# Substitutions in a minibinder against a STAS domain

The target was a STAS domain-containing protein from Micrococcales.

Target sequence: MPNTVAADPTLPLPERGHVWLDESDPALLLMSGEVDVAVVEELRDRLGVESARGTDLAAALPQVRAVDMSAVTFADSSAVGLLAGLVMALQPAGERLAVRGIGPAVETLLEVTGLLPHLAVEG

Starting binder sequence: MSEEEIRDFIRQLDSLLKLLPDNGDFEYEIFANIIFKESEEEYRKRLKKRLKRFAKRVKELAKDSPELKEAFEEVEKKYPGFLEED

Predicted starting complex, target first:
């Protein structure tokens, strides 16, 4: 049985996060739930990549131009690594990664690491 | 700010602090060489300073909740001396 994260009995158990490409728009990467190292490693496995480092994951996602984080409830440094890889992958074309739906905790994480100014934050 | 949001900050602080001592698993190359165009040492110093500021803010936010204060203190134990100023 998975451990509960919170002691509050009125809260549901946290859902495991997910990261996937939108079926209709291959330039759009979607994220949901709690995006941590396990979620990023799951993405690595689905993409058939040897490493969960942002550079390697982004190389397997060359079409991505935007990330929708509106369903994200938590993100840690693993999510930052992925986003940083996507930012790096777009720099040769002079393009900025668009990111939408970030909440206060994700915004703080991106600010502390220094990635936030390099994103096109869309609301 | 809700207690849930503060707990998320504590978890994020823990995630970021574990990157400083060993430097093995984070994309320092991307941040240093590509994004900021500085050495990895310079980026790590910048990150450490920002993390100290963030940690002090989280400590203040958590101070009035015994549960959050305990959670923050558990992170402090993992990284002894990080919040101490020279």
């Amino acid at each position: 049985m998975p451990n509960t994260v919170a002691a509050d009995p009125t809260l549901p158990l946290p859902e495991r996060g997910h990261v996937w490409l939108d079926e209709s728009d291959p330039a759009l990467l979607l994220m949901s739930g709690e995006v941590d190292v396990a979620v990023v490693e799951e993405l690595r496995d689905r993409l058939g990549v040897e490493s969960a480092r942002g550079t390697d994951l982004a190389a397997a996602l060359p079409q991505v131009r935007a990330v929708d984080m509106s369903a994200v409830t938590f993100a840690d440094s693993s999510a930052v690594g992925l986003l940083a890889g996507l930012v790096m992958a777009l720099q040769p074309a002079g393009e900025r990664l668009a990111v939408r739906g970030i909440g206060p905790a994700v915004e703080t994480l991106l600010e502390v690491t220094g990635l936030l100014p390099h994103l096109a934050v869309e609301g | 700010m809700s207690e849930e949001e503060i707990r998320d900050f504590i978890r994020q602080l823990d995630s970021l602090l574990k990157l400083l001592p060993d430097n093995g698993d984070f994309e320092y190359e991307i941040f240093a060489n590509i994004i900021f165009k500085e050495s990895e040492e310079e980026y790590r110093k910048r990150l450490k300073k920002r993390l100290k500021r963030f940690a002090k803010r989280v400590k203040e936010l958590a101070k009035d909740s015994p549960e959050l204060k305990e959670a923050f203190e558990e992170v402090e134990k993992k990284y002894p001396g990080f919040l101490e100023e020279d």

All structures and outcomes described here were computed, and no affinity was measured.

## 1. Variant L19→M/F36→M/L47→K

L19→M/F36→M/L47→K appeared to compromise predicted binding severely. In the parent sequence, binder L19, F36 and L47 lay against target S77, G114 and V112, respectively. The variant could not be placed reliably on the target. Putting a charged lysine beside nonpolar V112 may have been costly, but the three effects could not be separated.

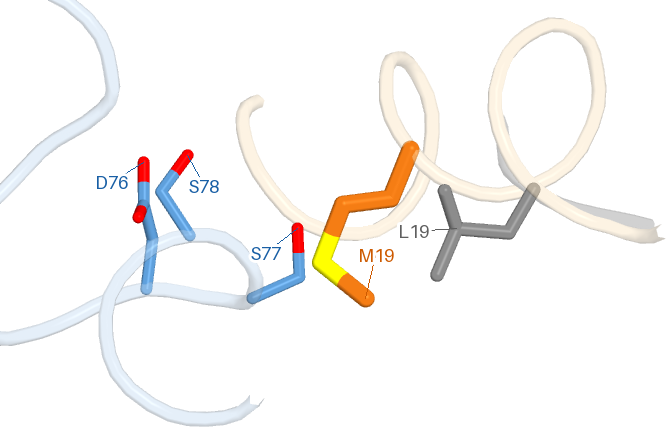
L19→M overlaid on the parent pose near target D76, S77 and S78, with the old side chain gray, the new one orange and target residues blue. Dashes in these pictures mark polar contacts in a single prediction; the text goes by what most predictions agree on, which may be fewer bonds.

## 2. Variant D25→Q/I30→F/F54→N

When introduced into the binder, D25→Q/I30→F/F54→N greatly impaired modelled binding. In binder helix 2, I30 had fitted against target T55, A84 and M88, whereas phenylalanine missed A84. In helix 3, the smaller, polar N54 kept target V112 but lost T108. Loop residue 25 gave up only a marginal contact with target R53, so poorer nonpolar packing was the likelier cause.

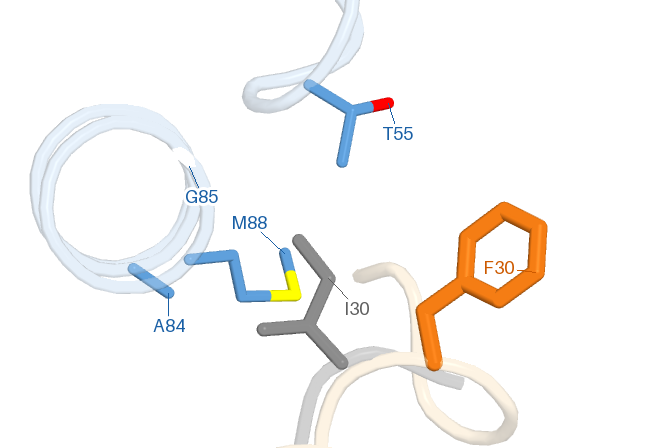
I30→F with target T55, A84, G85 and M88.

## 3. Variant D8→E/G24→A/F54→G

With D8→E/G24→A/F54→G, binding was expected to decrease relative to the parent sequence. Binder E8 reached target A105, A24 made no lasting contact, and D25 gained a salt bridge to target R53. Glycine at 54, however, abandoned target T108 and V112. Removing an aromatic side chain, and placing flexible glycine in a helix, probably outweighed the gains.

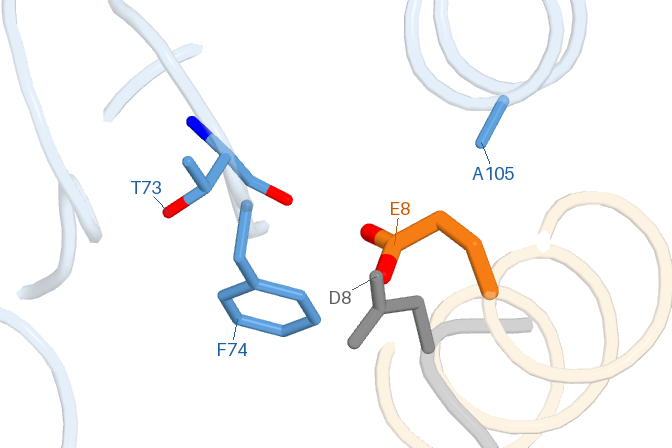
D8→E with target T73, F74 and A105.

## 4. Variant R11→M/L19→A/Y43→R

For R11→M/L19→A/Y43→R, the prediction was much weaker binding, and no dependable complex emerged. Binder R11 had formed a salt bridge with target E34, which methionine could not reproduce. Alanine shortened the side chain facing target S77, and arginine replaced the tyrosine that hydrogen-bonded to the backbone of target T113. Any of these could have contributed.

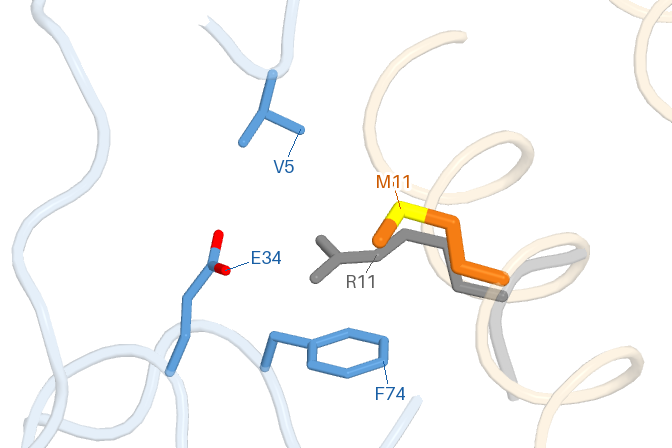
R11→M overlaid on the parent pose near target V5, E34 and F74.

## 5. Variant R11→V/S15→K/Y43→F

R11→V/S15→K/Y43→F appeared to weaken computed binding sharply, leaving the binder's placement uncertain. Each substitution removed a polar group from a contact site: the charge of binder R11 at target E34, and the hydroxyls of S15 at target S77 and Y43 at target T113. Phenylalanine preserved the ring of Y43, but could not donate its side-chain hydrogen bond.

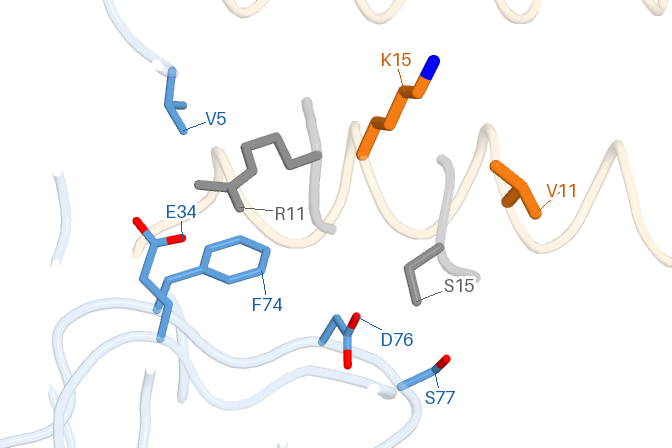
R11→V and S15→K overlaid on the parent pose near target V5, E34, F74, D76 and S77.

## 6. Variant R11→T/F31→I/I34→V

Introducing R11→T/F31→I/I34→V impaired predicted binding. Binder T11 still touched target F74 but lost the salt bridge to E34. Binder F31 had spanned target V80, A84, T113 and L115, whereas isoleucine reached only A84, and neighboring packing also loosened. Since V34 retained target M88, the lost charge and aromatic ring were the more plausible causes.

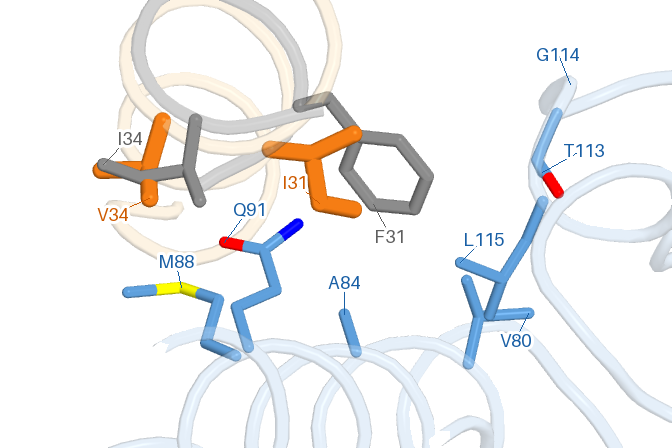
F31→I and I34→V with target V80, A84, M88, Q91, T113, G114 and L115.

## 7. Variant F9→W/I35→L/L51→P

Binding of F9→W/I35→L/L51→P was expected to fall far below that of the parent sequence. Binder F9 had rested on target P104, A105 and T108, I35 on H118, and L51 on V112. No trustworthy arrangement was obtained for the variant. Proline lacks a backbone amide hydrogen and may have disrupted helix 3, although the bulkier tryptophan could also have interfered.

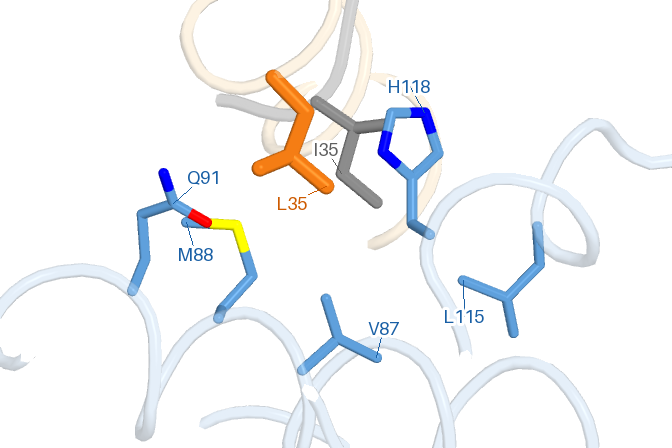
I35→L with target V87, M88, Q91, L115 and H118.

## 8. Variant S15→A/Y43→N/R50→Y

S15→A/Y43→N/R50→Y was judged much worse in the model, with no convincing bound structure. Alanine removed the hydroxyl that binder S15 offered to target S77, and asparagine was probably too short to replace Y43 at target T113. Tyrosine at 50 put a rigid ring where flexible arginine had lain against target V112. Their individual costs remained unknown.

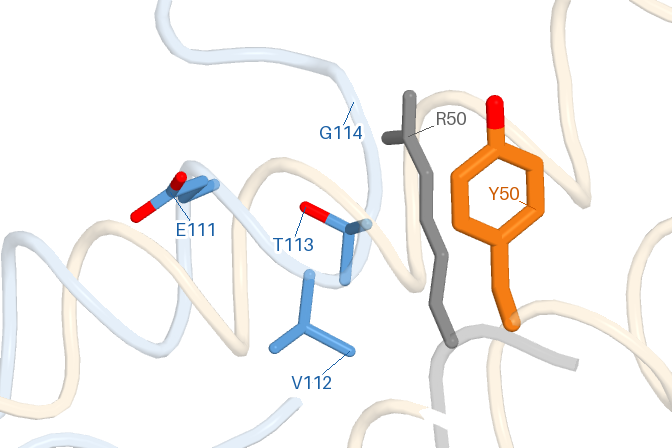
R50→Y overlaid on the parent pose near target E111, V112, T113 and G114.

## 9. Variant Q12→L/D25→N/L51→N

Q12→L/D25→N/L51→N appeared to reduce predicted binding drastically, and the complex was poorly defined. Binder Q12 had packed against target F74, A105 and L109 while hydrogen-bonding to the backbone of A75 and A105. Leucine could not supply those bonds. Binder D25 had only grazed target R53, but N51 put a polar amide in place of leucine at target V112, a plausible penalty.

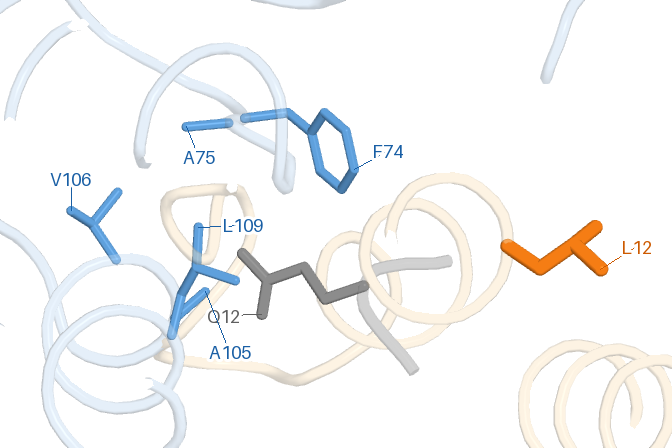
Q12→L overlaid on the parent pose near target F74, A75, A105, V106 and L109.

## 10. Variant R50→M

On its own, R50→M improved modelled binding, and the variant became the parent sequence. Both arginine and methionine at this helix 3 position lay against target V112, so the contacts did not explain the gain. An uncharged, flexible side chain may simply have been easier to accommodate beside the valine.

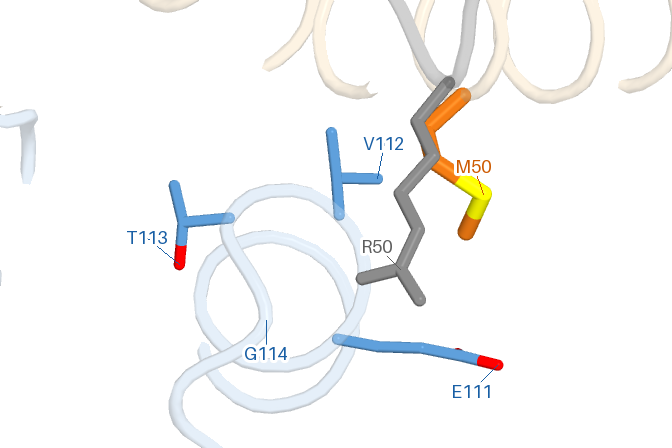
R50→M with target E111, V112, T113 and G114.

## 11. Variant L16→Q/E27→D/M50→L

With L16→Q/E27→D/M50→L, binding was expected to drop steeply relative to the new parent sequence. Binder Q16 kept target L109 but lost V112, which branched L50 only brushed. The shorter D27 exchanged a hydrogen bond to the backbone of target G54 and packing on G81 for a salt bridge to R53. That charge pair apparently could not offset the combined losses.

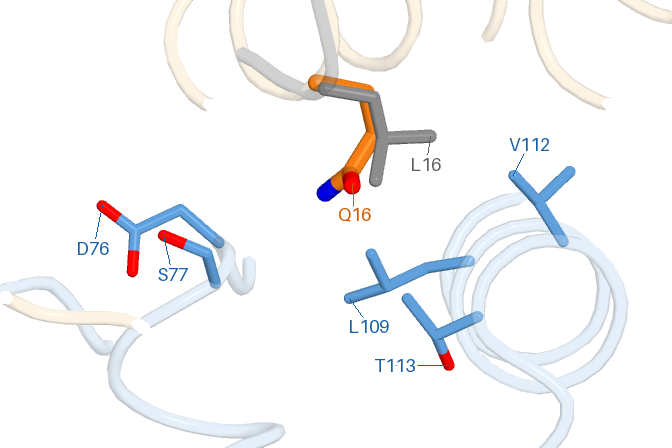
L16→Q with target D76, S77, L109, V112 and T113.

## 12. Variant F54→M

For F54→M, the prediction was weaker binding. Binder F54 had covered target T108 and V112, while methionine made only a glancing contact with V112. Binder L16 also lost V112, and loop residue F26 lost target R53 and S77, despite small gains in helix 1. This single substitution suggested that hydrophobicity alone was insufficient at 54 and that the broad ring mattered, consistent with the asparagine and glycine variants.

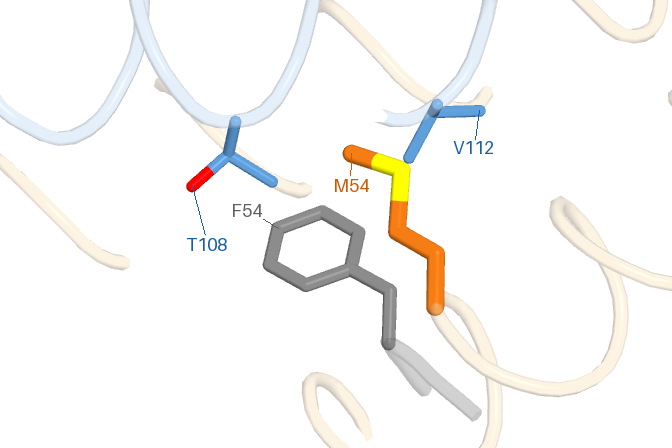
F54→M with target T108 and V112.

## 13. Variant D8→N/Q12→I/I34→V

D8→N/Q12→I/I34→V appeared to boost predicted binding, and all three substitutions were carried forward. Binder N8 settled against target F74. I12 gave up the hydrogen bond to the backbone of target A75 but extended its packing from L109 to F74 and A105. V34 kept target M88 and also touched Q91.

Isoleucine plausibly suited the nonpolar patch, although no substitution could be credited alone. Leucine at 12 in variant 9 and valine at 34 in variant 6 had accompanied predicted losses, showing how little a combined variant revealed about each member.

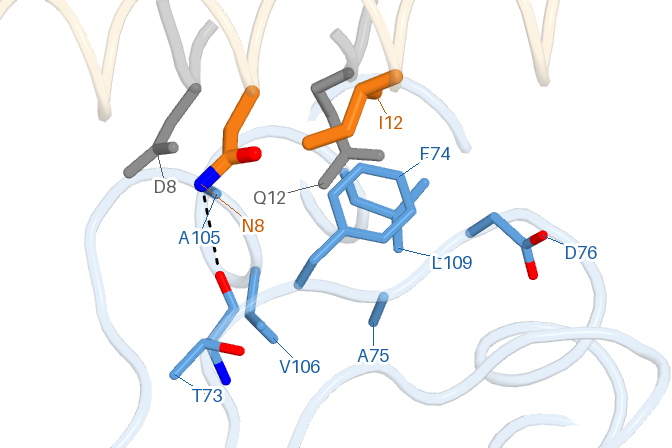
Q12→I and D8→N with target T73, F74, A75, D76, A105, V106 and L109.

## 14. Variant F9→L/S15→D/M50→N

Introducing F9→L/S15→D/M50→N improved computed binding, and this variant became the parent sequence. Binder L9 kept target A105 and T108 but released P104. D15 hydrogen-bonded to both the backbone and side chain of target S77, despite lying near the like charge of D76. N50 stayed against target V112 and added a hydrogen bond to its backbone. The added polar bonds may have outweighed both the repulsion and the loss of binder L19's contact with S77.

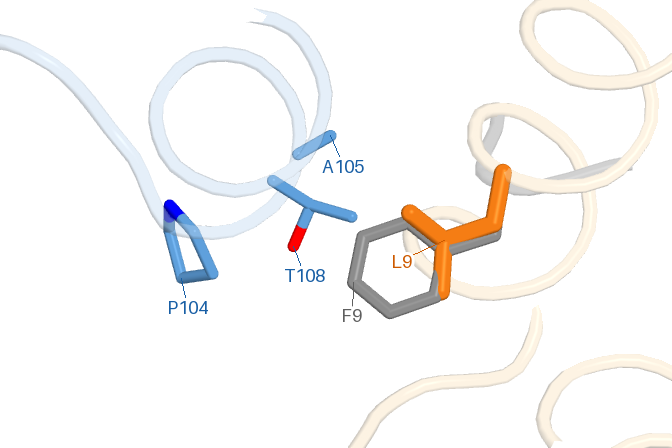
F9→L with target P104, A105 and T108.

## 15. Variant E5→V/F26→E/V34→E

Binding of E5→V/F26→E/V34→E was expected to stay about level, and the parent sequence was retained. Binder V5 preserved contact with target P104. E26 lost the phenylalanine's contacts with target R53, S77 and V80, and the salt bridges from binder D25 and E29 to R53 disappeared. In possible compensation, binder E34 kept target M88 and gained a backbone hydrogen bond with Q91, while binder F31 reached G81 and M88.

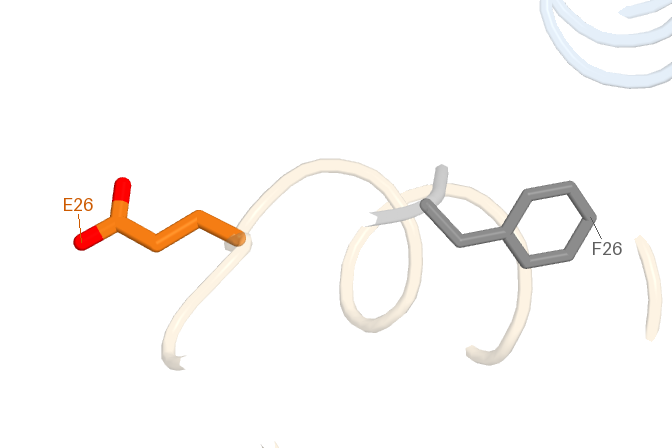
F26→E, with the parent binder overlaid on the variant's pose and no target residue near enough to draw.

## 16. Variant M1→P/G24→M/I30→E

M1→P/G24→M/I30→E was judged worse in the model and was not adopted. Binder positions 1 and 24 had little or no target contact before or after. E30 formed a salt bridge with target R53 and kept M88, but lost T55 and A84. Binder F26 and E27 also lost contacts, although I35 gained some. As with phenylalanine in variant 2, a poorer fit at 30 was a reasonable inference.

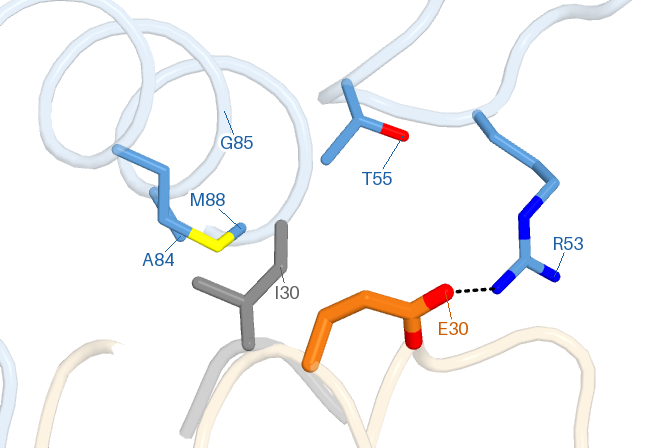
I30→E with target R53, T55, A84, G85 and M88.

## 17. Variant D25→E/E27→R/Y43→R

D25→E/E27→R/Y43→R appeared to compromise predicted binding severely, and the binder shifted on the target. Binder E25 lost the salt bridge to target R53. R27 left target R53, G54 and G81 and only skimmed V37 and S78, while R43 lost the hydrogen bond to the backbone of target T113. Reversing the charge at 27 beside R53 may have helped displace the loop.

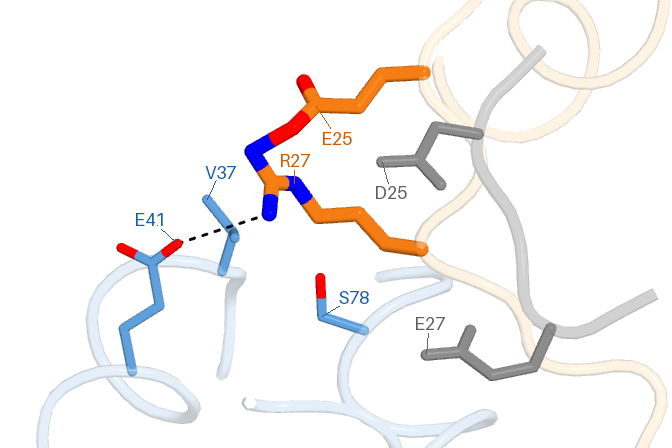
E27→R and D25→E, with the parent binder overlaid on the variant's pose, near target V37, E41 and S78.

## The resulting design

Variant 14 was the best overall, with a confidently modelled interface and far better predicted binding than the starting binder. It carried D8→N/F9→L/Q12→I/S15→D/I34→V/R50→N.

Final binder sequence: MSEEEIRNLIRILDDLLKLLPDNGDFEYEIFANVIFKESEEEYRKRLKKNLKRFAKRVKELAKDSPELKEAFEEVEKKYPGFLEED

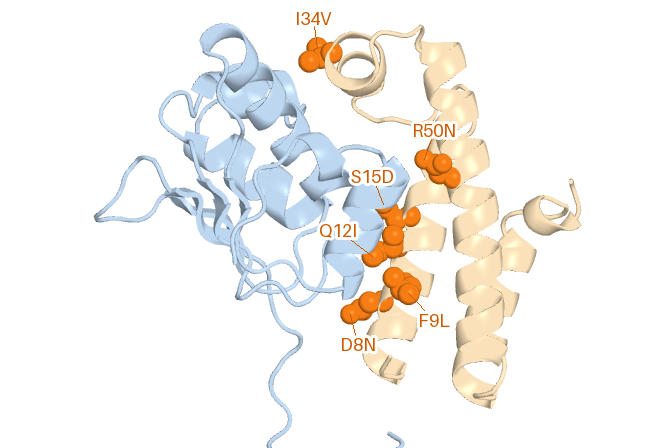
The whole final complex, with the target pale blue, the binder pale orange and side chains that differ from the start as orange spheres.

## What the predictions favored

The predictions favored nonpolar coverage of two target surfaces. Binder L9, I12, L16, L51 and F54 covered the region of target A105, T108, L109 and V112, while I30, F31 and V34 covered V80, A84 and M88. The aromatic ring at 54 had the most direct support. Combined variants also pointed to phenylalanine at 31, isoleucine at 30, and leucine at 16 and 51.

Around this packing, the favored binder offered well-placed polar groups: R11 for target E34, D15 for S77, Y43 for the T113 backbone, N50 for the V112 backbone, and an acidic loop near R53. Methionine was also favored over arginine at 50. Every variant that replaced binder R11, E27 or Y43 was predicted to bind worse, though each carried other substitutions.

The predictions argued against shrinking binder F31 or F54, putting proline or glycine in helix 3, and placing a positive charge at 27. Extra salt bridges to target R53 did not rescue variants that had given up nonpolar packing.